# Mutating a nanobody against a bacterial 4Fe-4S ferredoxin

The target, a bacterial 4Fe-4S ferredoxin: MRTERIVLHFPKELADKPIIVNLVKKFDLDFNILKATITPDAEGVMVLEISGEDDNFLKGIEYLKDLGVSIQPLSKDVIWLEEKCVHCGYCVSYCPTKALYRNEKTLMVGFDSQKCTACGVCIEICPYNAMEMKIFV

The starting binder, a nanobody: QVQLVESGGALVQPGGSLRLSCAASGFTIRNELIRWYRQAPGKEREWVAGMLIFLNLISYEDSVKGRFTISRDDARNTVYLQMNSLKPEDTAVYYCNVNIGRHYWGQGTQVTVSS

Structure prediction before any mutation:
Amino acid sequence: MRTERIVLHFPKELADKPIIVNLVKKFDLDFNILKATITPDAEGVMVLEISGEDDNFLKGIEYLKDLGVSIQPLSKDVIWLEEKCVHCGYCVSYCPTKALYRNEKTLMVGFDSQKCTACGVCIEICPYNAMEMKIFV
Amino acid sequence: QVQLVESGGALVQPGGSLRLSCAASGFTIRNELIRWYRQAPGKEREWVAGMLIFLNLISYEDSVKGRFTISRDDARNTVYLQMNSLKPEDTAVYYCNVNIGRHYWGQGTQVTVSS
């Protein structure tokens, strides 16, 4: 049993199709829609929270990809705005995976998006708004 | 250009082990669902295992569970299939696959399990 937040990009041809309901019907997956943006002249973007057993979860992902849906981690949309960062290091102690870190030699803050879990704490606590989640801006 | 290259196939005796490699280029494997398939002569291609790497989400076809293990090396952009306790029915050409707008397949690597 796992719960994950993922970003779906889907062709505009799928925007009016009941593709998400099949996650429940065919794969016994639960979901919450955290954000959906649908425009008539562009691909759709959706942030889903999906829960279920690993085998069914992977089958559900296969189903989406076979329909032409692109799957991305939500952490890919967490961005560090270096021009706003004053390198205070406040966020570093709150980052559970050390995706935000302090360089030991320069003492400047850095961000490794590959370690990020998109928990969002750094976005809430930075007084300079140096961290954003692009999909929600 | 997206490319997958399988390697590691060989002739082995029943009960033996092999490790297959799927080297990817033209994309980063971390965000993709990488799948292993196999095709025996005269039979349809069948799914063996899959991995969505950024979630460490792994699933296996029932007949290979406990014998096969999928893993990865992110630095080498490579996915592996460790095959243990091999049986004659595992004889097939093994392919890796990714779907990133369309399906991409490697050329395959031959695994033969025979005494």

The site combined a helical face of the target (D54, D55, F57, L58, I61, E62, K65, D66) with nearby strand residues (R2, E4, I6, I71, Q72) and loop residue P73. The binder's CDR2 supplied much of the hydrophobic contact, while CDR1 and CDR3 reached the charged side chains of the helix.

All structures and binding outcomes here were predicted by computer, not measured. Numbering is sequential along each chain and follows no antibody scheme. Every mutation was made in the binder, and "the parent" means the best design up to that point.

## L33→F

L33, in CDR1, rested against target L58, I61 and E62. With phenylalanine there, the binder was predicted to bind far less tightly, so leucine stayed. No reliable bound arrangement emerged, leaving no new contacts to explain the loss.

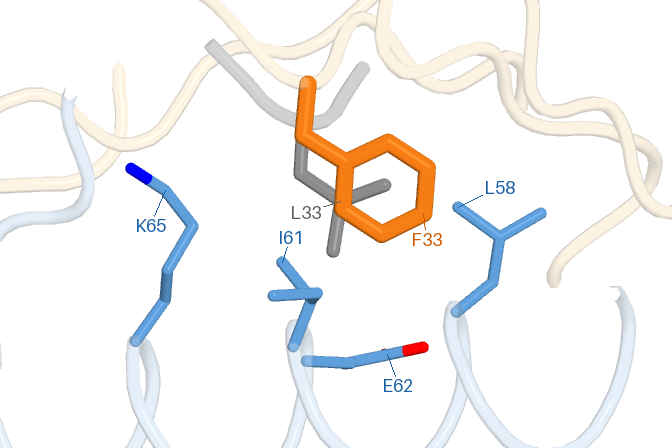
L33→F near target L58, I61, E62 and K65, with the old side chain gray, the new one orange and target residues blue. Only one of the repeated predictions is pictured each time, with dashes for its possible hydrogen bonds; the text counts only contacts that most of the models share.

## L57→M

L57, in CDR2, lay against target R2, D54, F57 and L58. For methionine, the model expected binding to hold, and the parent was kept. M57 reached the same residues, suggesting that either flexible hydrophobic side chain could cover this patch.

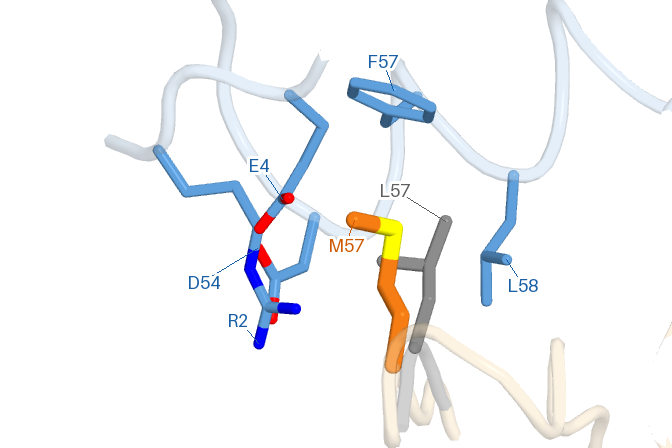
L57→M with target R2, E4, D54, F57 and L58.

## I58→T

The binder's I58, in CDR2, only grazed target D54, D55 and L58. Swapping in threonine brought a predicted improvement in binding, and this variant became the parent.

T58 still just brushed target D54 and L58. Elsewhere, binder R35 gained a salt bridge to target E62, while binder W47 and N56 lost hydrogen bonds. These shifts did not clearly explain the gain, since the same salt bridge had appeared with L57→M without benefit.

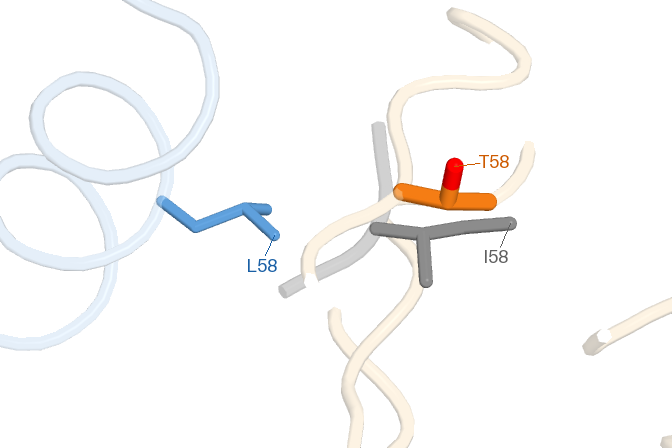
I58→T beside target L58.

## L55→Y

L55, in CDR2, leaned on target E4 and F57 and made a backbone hydrogen bond to target R2. The tyrosine variant was expected to bind more weakly than the parent and was dropped.

Y55 kept the R2 bond and E4 contact but traded F57 for target I6, P73 and a hydrogen bond to the R5 backbone. Binder F54 lost its hold on target I6 and Q72, so the new ring may have crowded its neighbor.

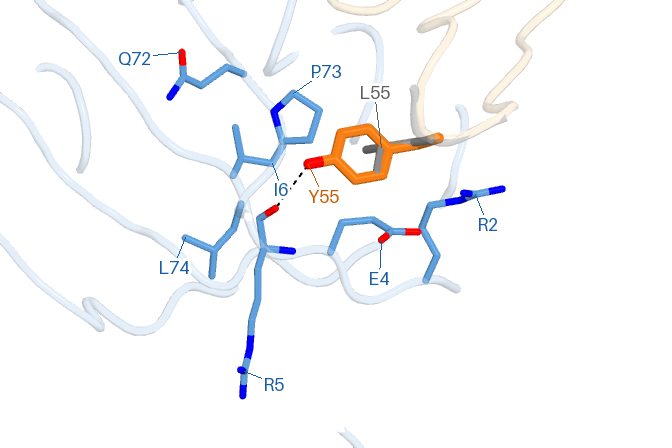
L55→Y among target R2, E4, R5, I6, Q72, P73 and L74.

## L33→Y

In this parent, L33 touched target L58 and E62. With tyrosine, the modelled interface was plausibly as stable as before, and the mutation was not adopted.

Y33 rested only on target L58, and binder L55 and S59 lost some contacts. Tolerance of tyrosine argued against ring size alone as the trouble with phenylalanine, although the parents differed.

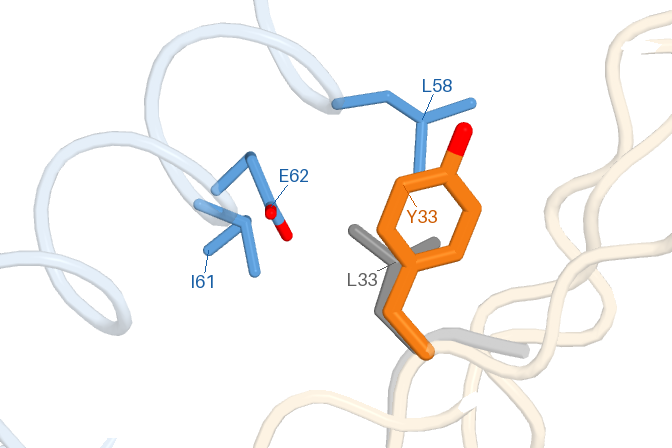
L33→Y with target L58, I61 and E62.

## F54→V

F54, in CDR2, covered target I6, Q72 and P73. With valine, the binder appeared in the prediction to bind much less tightly, and the parent stood.

V54 reached only P73, and binder N99 lost its backbone hydrogen bond to target K65. Valine was probably too short to span the patch.

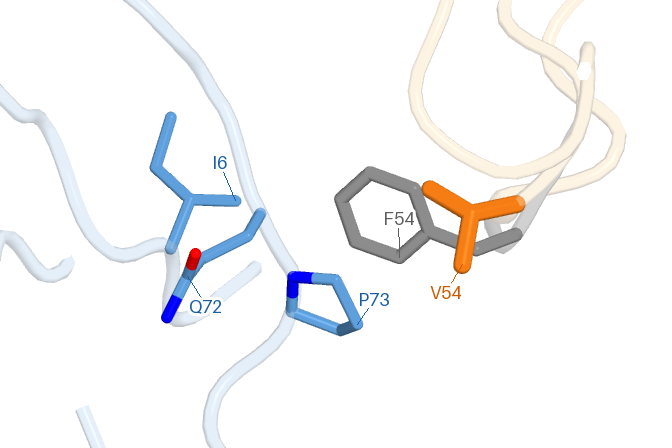
F54→V facing target I6, Q72 and P73.

## F54→L

Leucine was tried next in place of the ring lying on target I6, Q72 and P73. The model expected binding to fall steeply, so phenylalanine remained.

L54 retained Q72 and P73 but missed I6, while binder N99 and H103 lost hydrogen bonds to target K65 and D66, respectively. Both aliphatic replacements suggested that hydrophobicity was insufficient without the ring's reach and flat face.

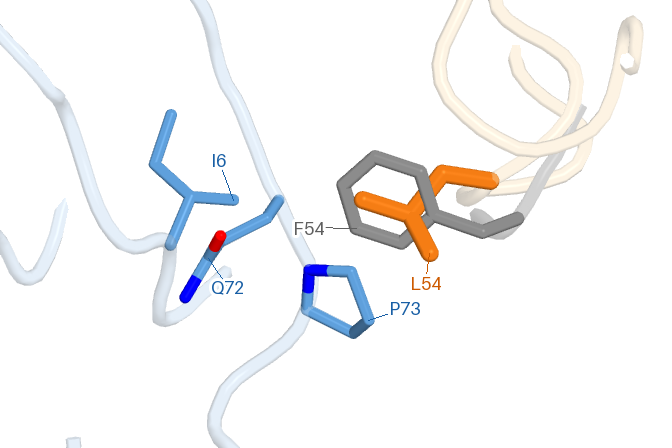
L54 replacing F54 beside target I6, Q72 and P73.

## H103→Y

H103, in CDR3, hydrogen-bonded to target D66. Putting in tyrosine left predicted binding essentially unchanged, and histidine was retained. Y103 also bonded to D66, so either hydrogen-bond donor seemed adequate for this carboxylate.

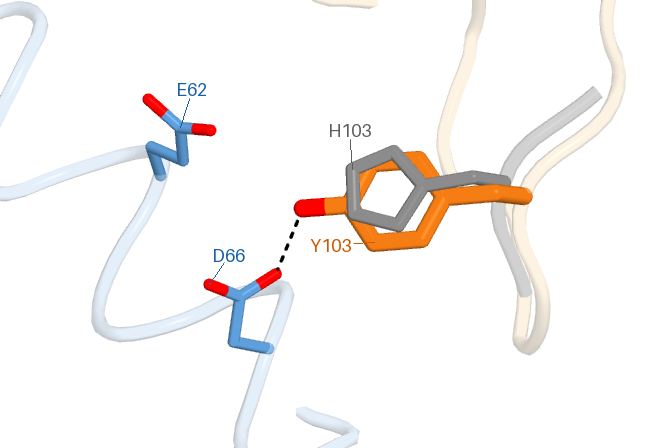
H103→Y near target E62 and D66.

## L33→A

L33, still against target L58 and E62, was shortened to alanine. This variant was expected to bind more weakly than the parent and was set aside.

A33 made only glancing contact with target L58, E62 and K65, and binder L57 came away from target D54. A methyl group likely covered too little of the helix.

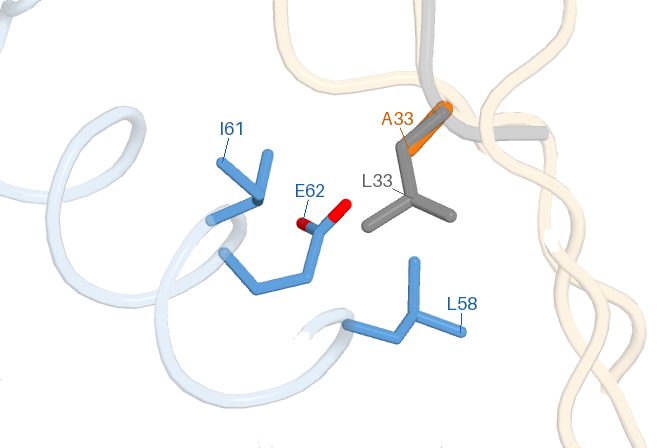
L33→A opposite target L58, I61 and E62.

## L52→E

L52, in CDR2, sat on target I61. With glutamate, the computed interface was plausibly less stable, so the parent carried on.

E52 kept the I61 contact and formed a salt bridge with target K65. The backbone hydrogen bond to that lysine passed from binder N99 to N31, and binder L55 left target F57. Stripping water from a carboxylate beside I61 may have cost more than the ion pair returned.

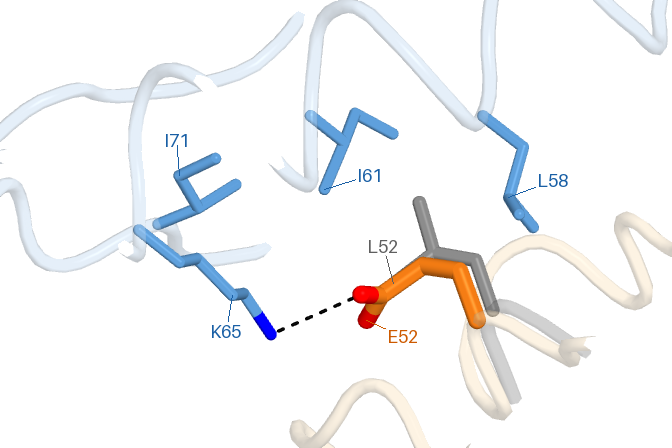
L52→E with target L58, I61, K65 and I71.

## R35→N

R35, in CDR1, lay along target E62 and formed a salt bridge with it. With asparagine, the binder was predicted to bind more tightly, making this the new parent.

N35 hydrogen-bonded to the same glutamate. A compact amide may have satisfied E62 without the cost of immobilizing a long, charged arginine.

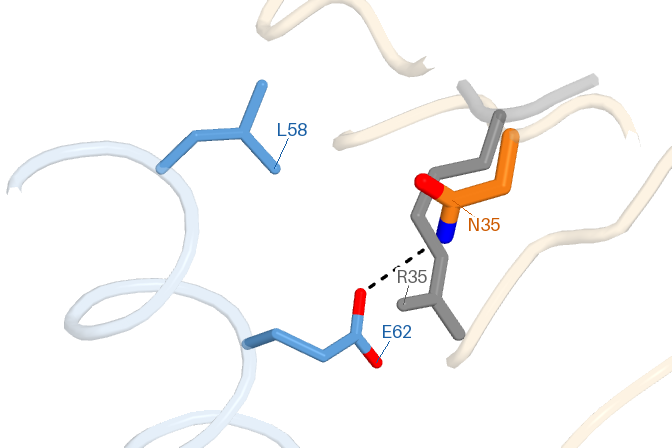
R35→N beside target L58 and E62.

## L33→D and L52→F

In this parent, L33 contacted target L58, I61, E62 and K65, while L52 contacted target I61 and I71. For aspartate at 33 together with phenylalanine at 52, the model expected binding to fall sharply. Neither was kept.

The complex could not be modelled with confidence. Aspartate might have been repelled by target E62, or phenylalanine might have fitted poorly, but the pair could not be disentangled.

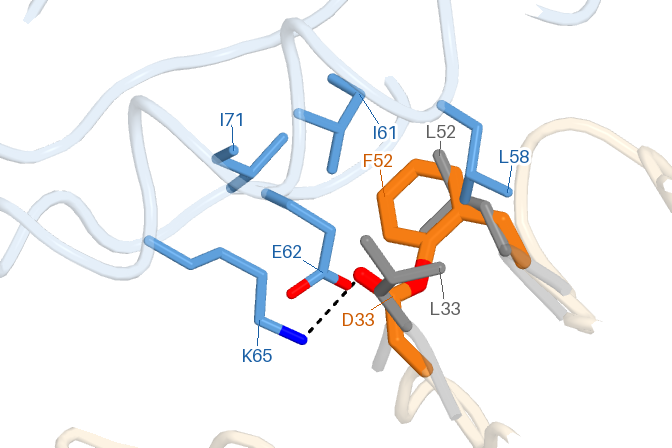
L33→D and L52→F with target L58, I61, E62, K65 and I71.

## L52→M and I100→W

L52 rested on target I61 and I71, whereas I100, in CDR3, had no consistent target contact. Introducing methionine and tryptophan together improved predicted binding, and both entered the parent.

M52 kept both isoleucine contacts, and W100 skimmed target K65 and G68. Binder N31 and G101 gained backbone hydrogen bonds to target K65, and binder N56 regained its bond to target R2. Binder N99 lost its backbone bond to K65, H103 its bond to target D66, and L55 its contact with target F57. The rearranged backbone bonding may have helped, but neither mutation could be credited alone.

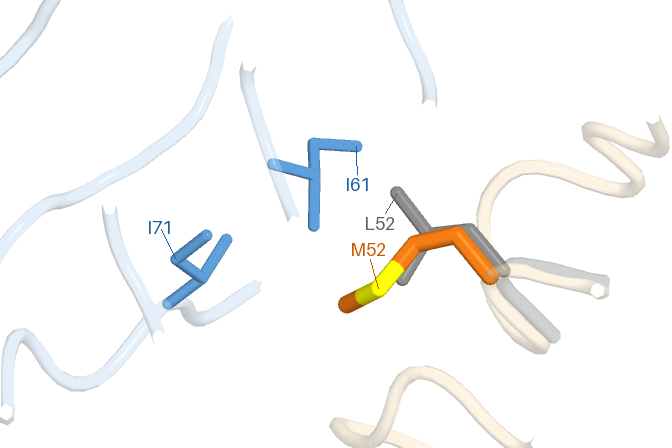
L52→M against target I61 and I71.

## N31→E

N31, in CDR1, touched target Q72 and made a backbone hydrogen bond to target K65. The glutamate variant was expected to bind far more weakly than the parent and was discarded.

E31 instead formed a salt bridge with target K76, and binder F54 lost target I6, although binder L33, L55 and H103 regained contacts. Reaching for K76 may have pulled the loop from a better position.

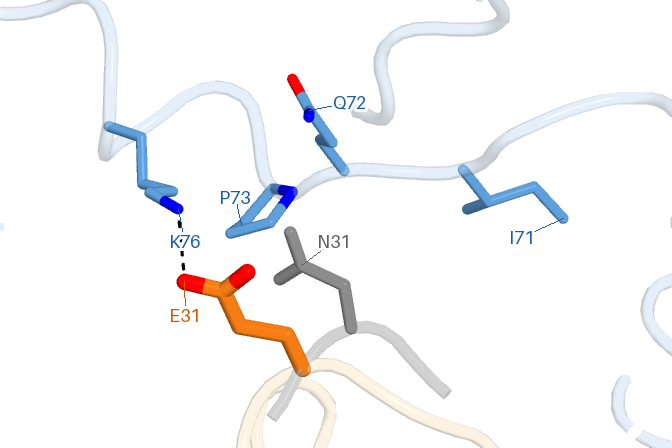
N31→E near target I71, Q72, P73 and K76.

## G101→Y

G101, in CDR3, shared a backbone-to-backbone hydrogen bond with target K65. With tyrosine, the predicted interface was plausibly much less stable, and glycine stayed.

Y101 found no lasting contact. Binder N31 lost its bond to target K65, and binder N35 and N99 lost theirs to target E62, while some earlier contacts returned. Glycine probably allowed a close approach or backbone conformation that tyrosine could not.

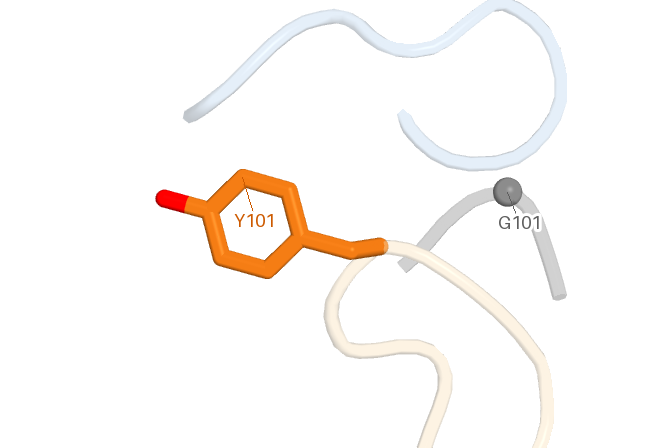
G101→Y, with the old binder laid onto the new pose and no target residue close enough to draw.

## The resulting design

The best design carried R35→N, L52→M, I58→T and I100→W. It had a confidently modelled interface and was predicted to bind far better than the starting nanobody.

Its sequence: QVQLVESGGALVQPGGSLRLSCAASGFTIRNELINWYRQAPGKEREWVAGMMIFLNLTSYEDSVKGRFTISRDDARNTVYLQMNSLKPEDTAVYYCNVNWGRHYWGQGTQVTVSS

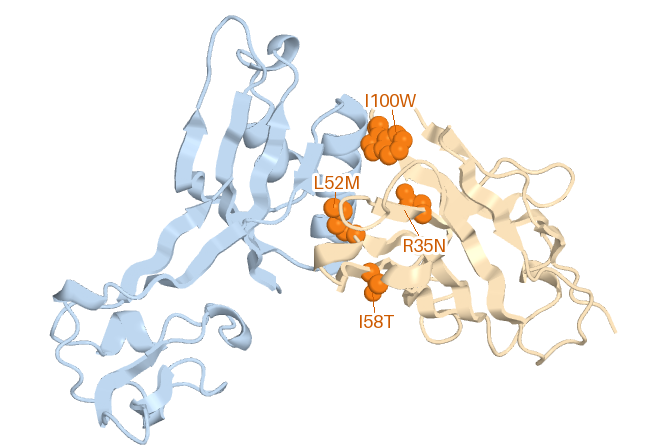
The whole final complex, with the target pale blue, the binder pale orange and side chains that differ from the start as orange spheres.

## What this target wants from a binder

The predictions favored a hydrophobic core: binder F54 across target I6, I71, Q72 and P73, L33 on target L58, I61 and E62, and leucine or methionine at binder positions 52 and 57. Leucine beat tyrosine at 55. Tyrosine was tolerated at 33, though phenylalanine and alanine were not.

Around that core, they favored neutral polar residues, with binder N35 and N99 bonding to target E62, N99 also to target D66, and the backbones of N31 and G101 engaging target K65. Threonine was preferred at binder position 58 for unclear reasons, and W100 was supported only alongside M52. Binder E32 and framework K65 formed salt bridges to target K65 and D55, respectively, but were never varied.

The predictions argued against shrinking F54, putting bulk at 101, or placing glutamate at 31 or 52, where new salt bridges came with weaker computed binding.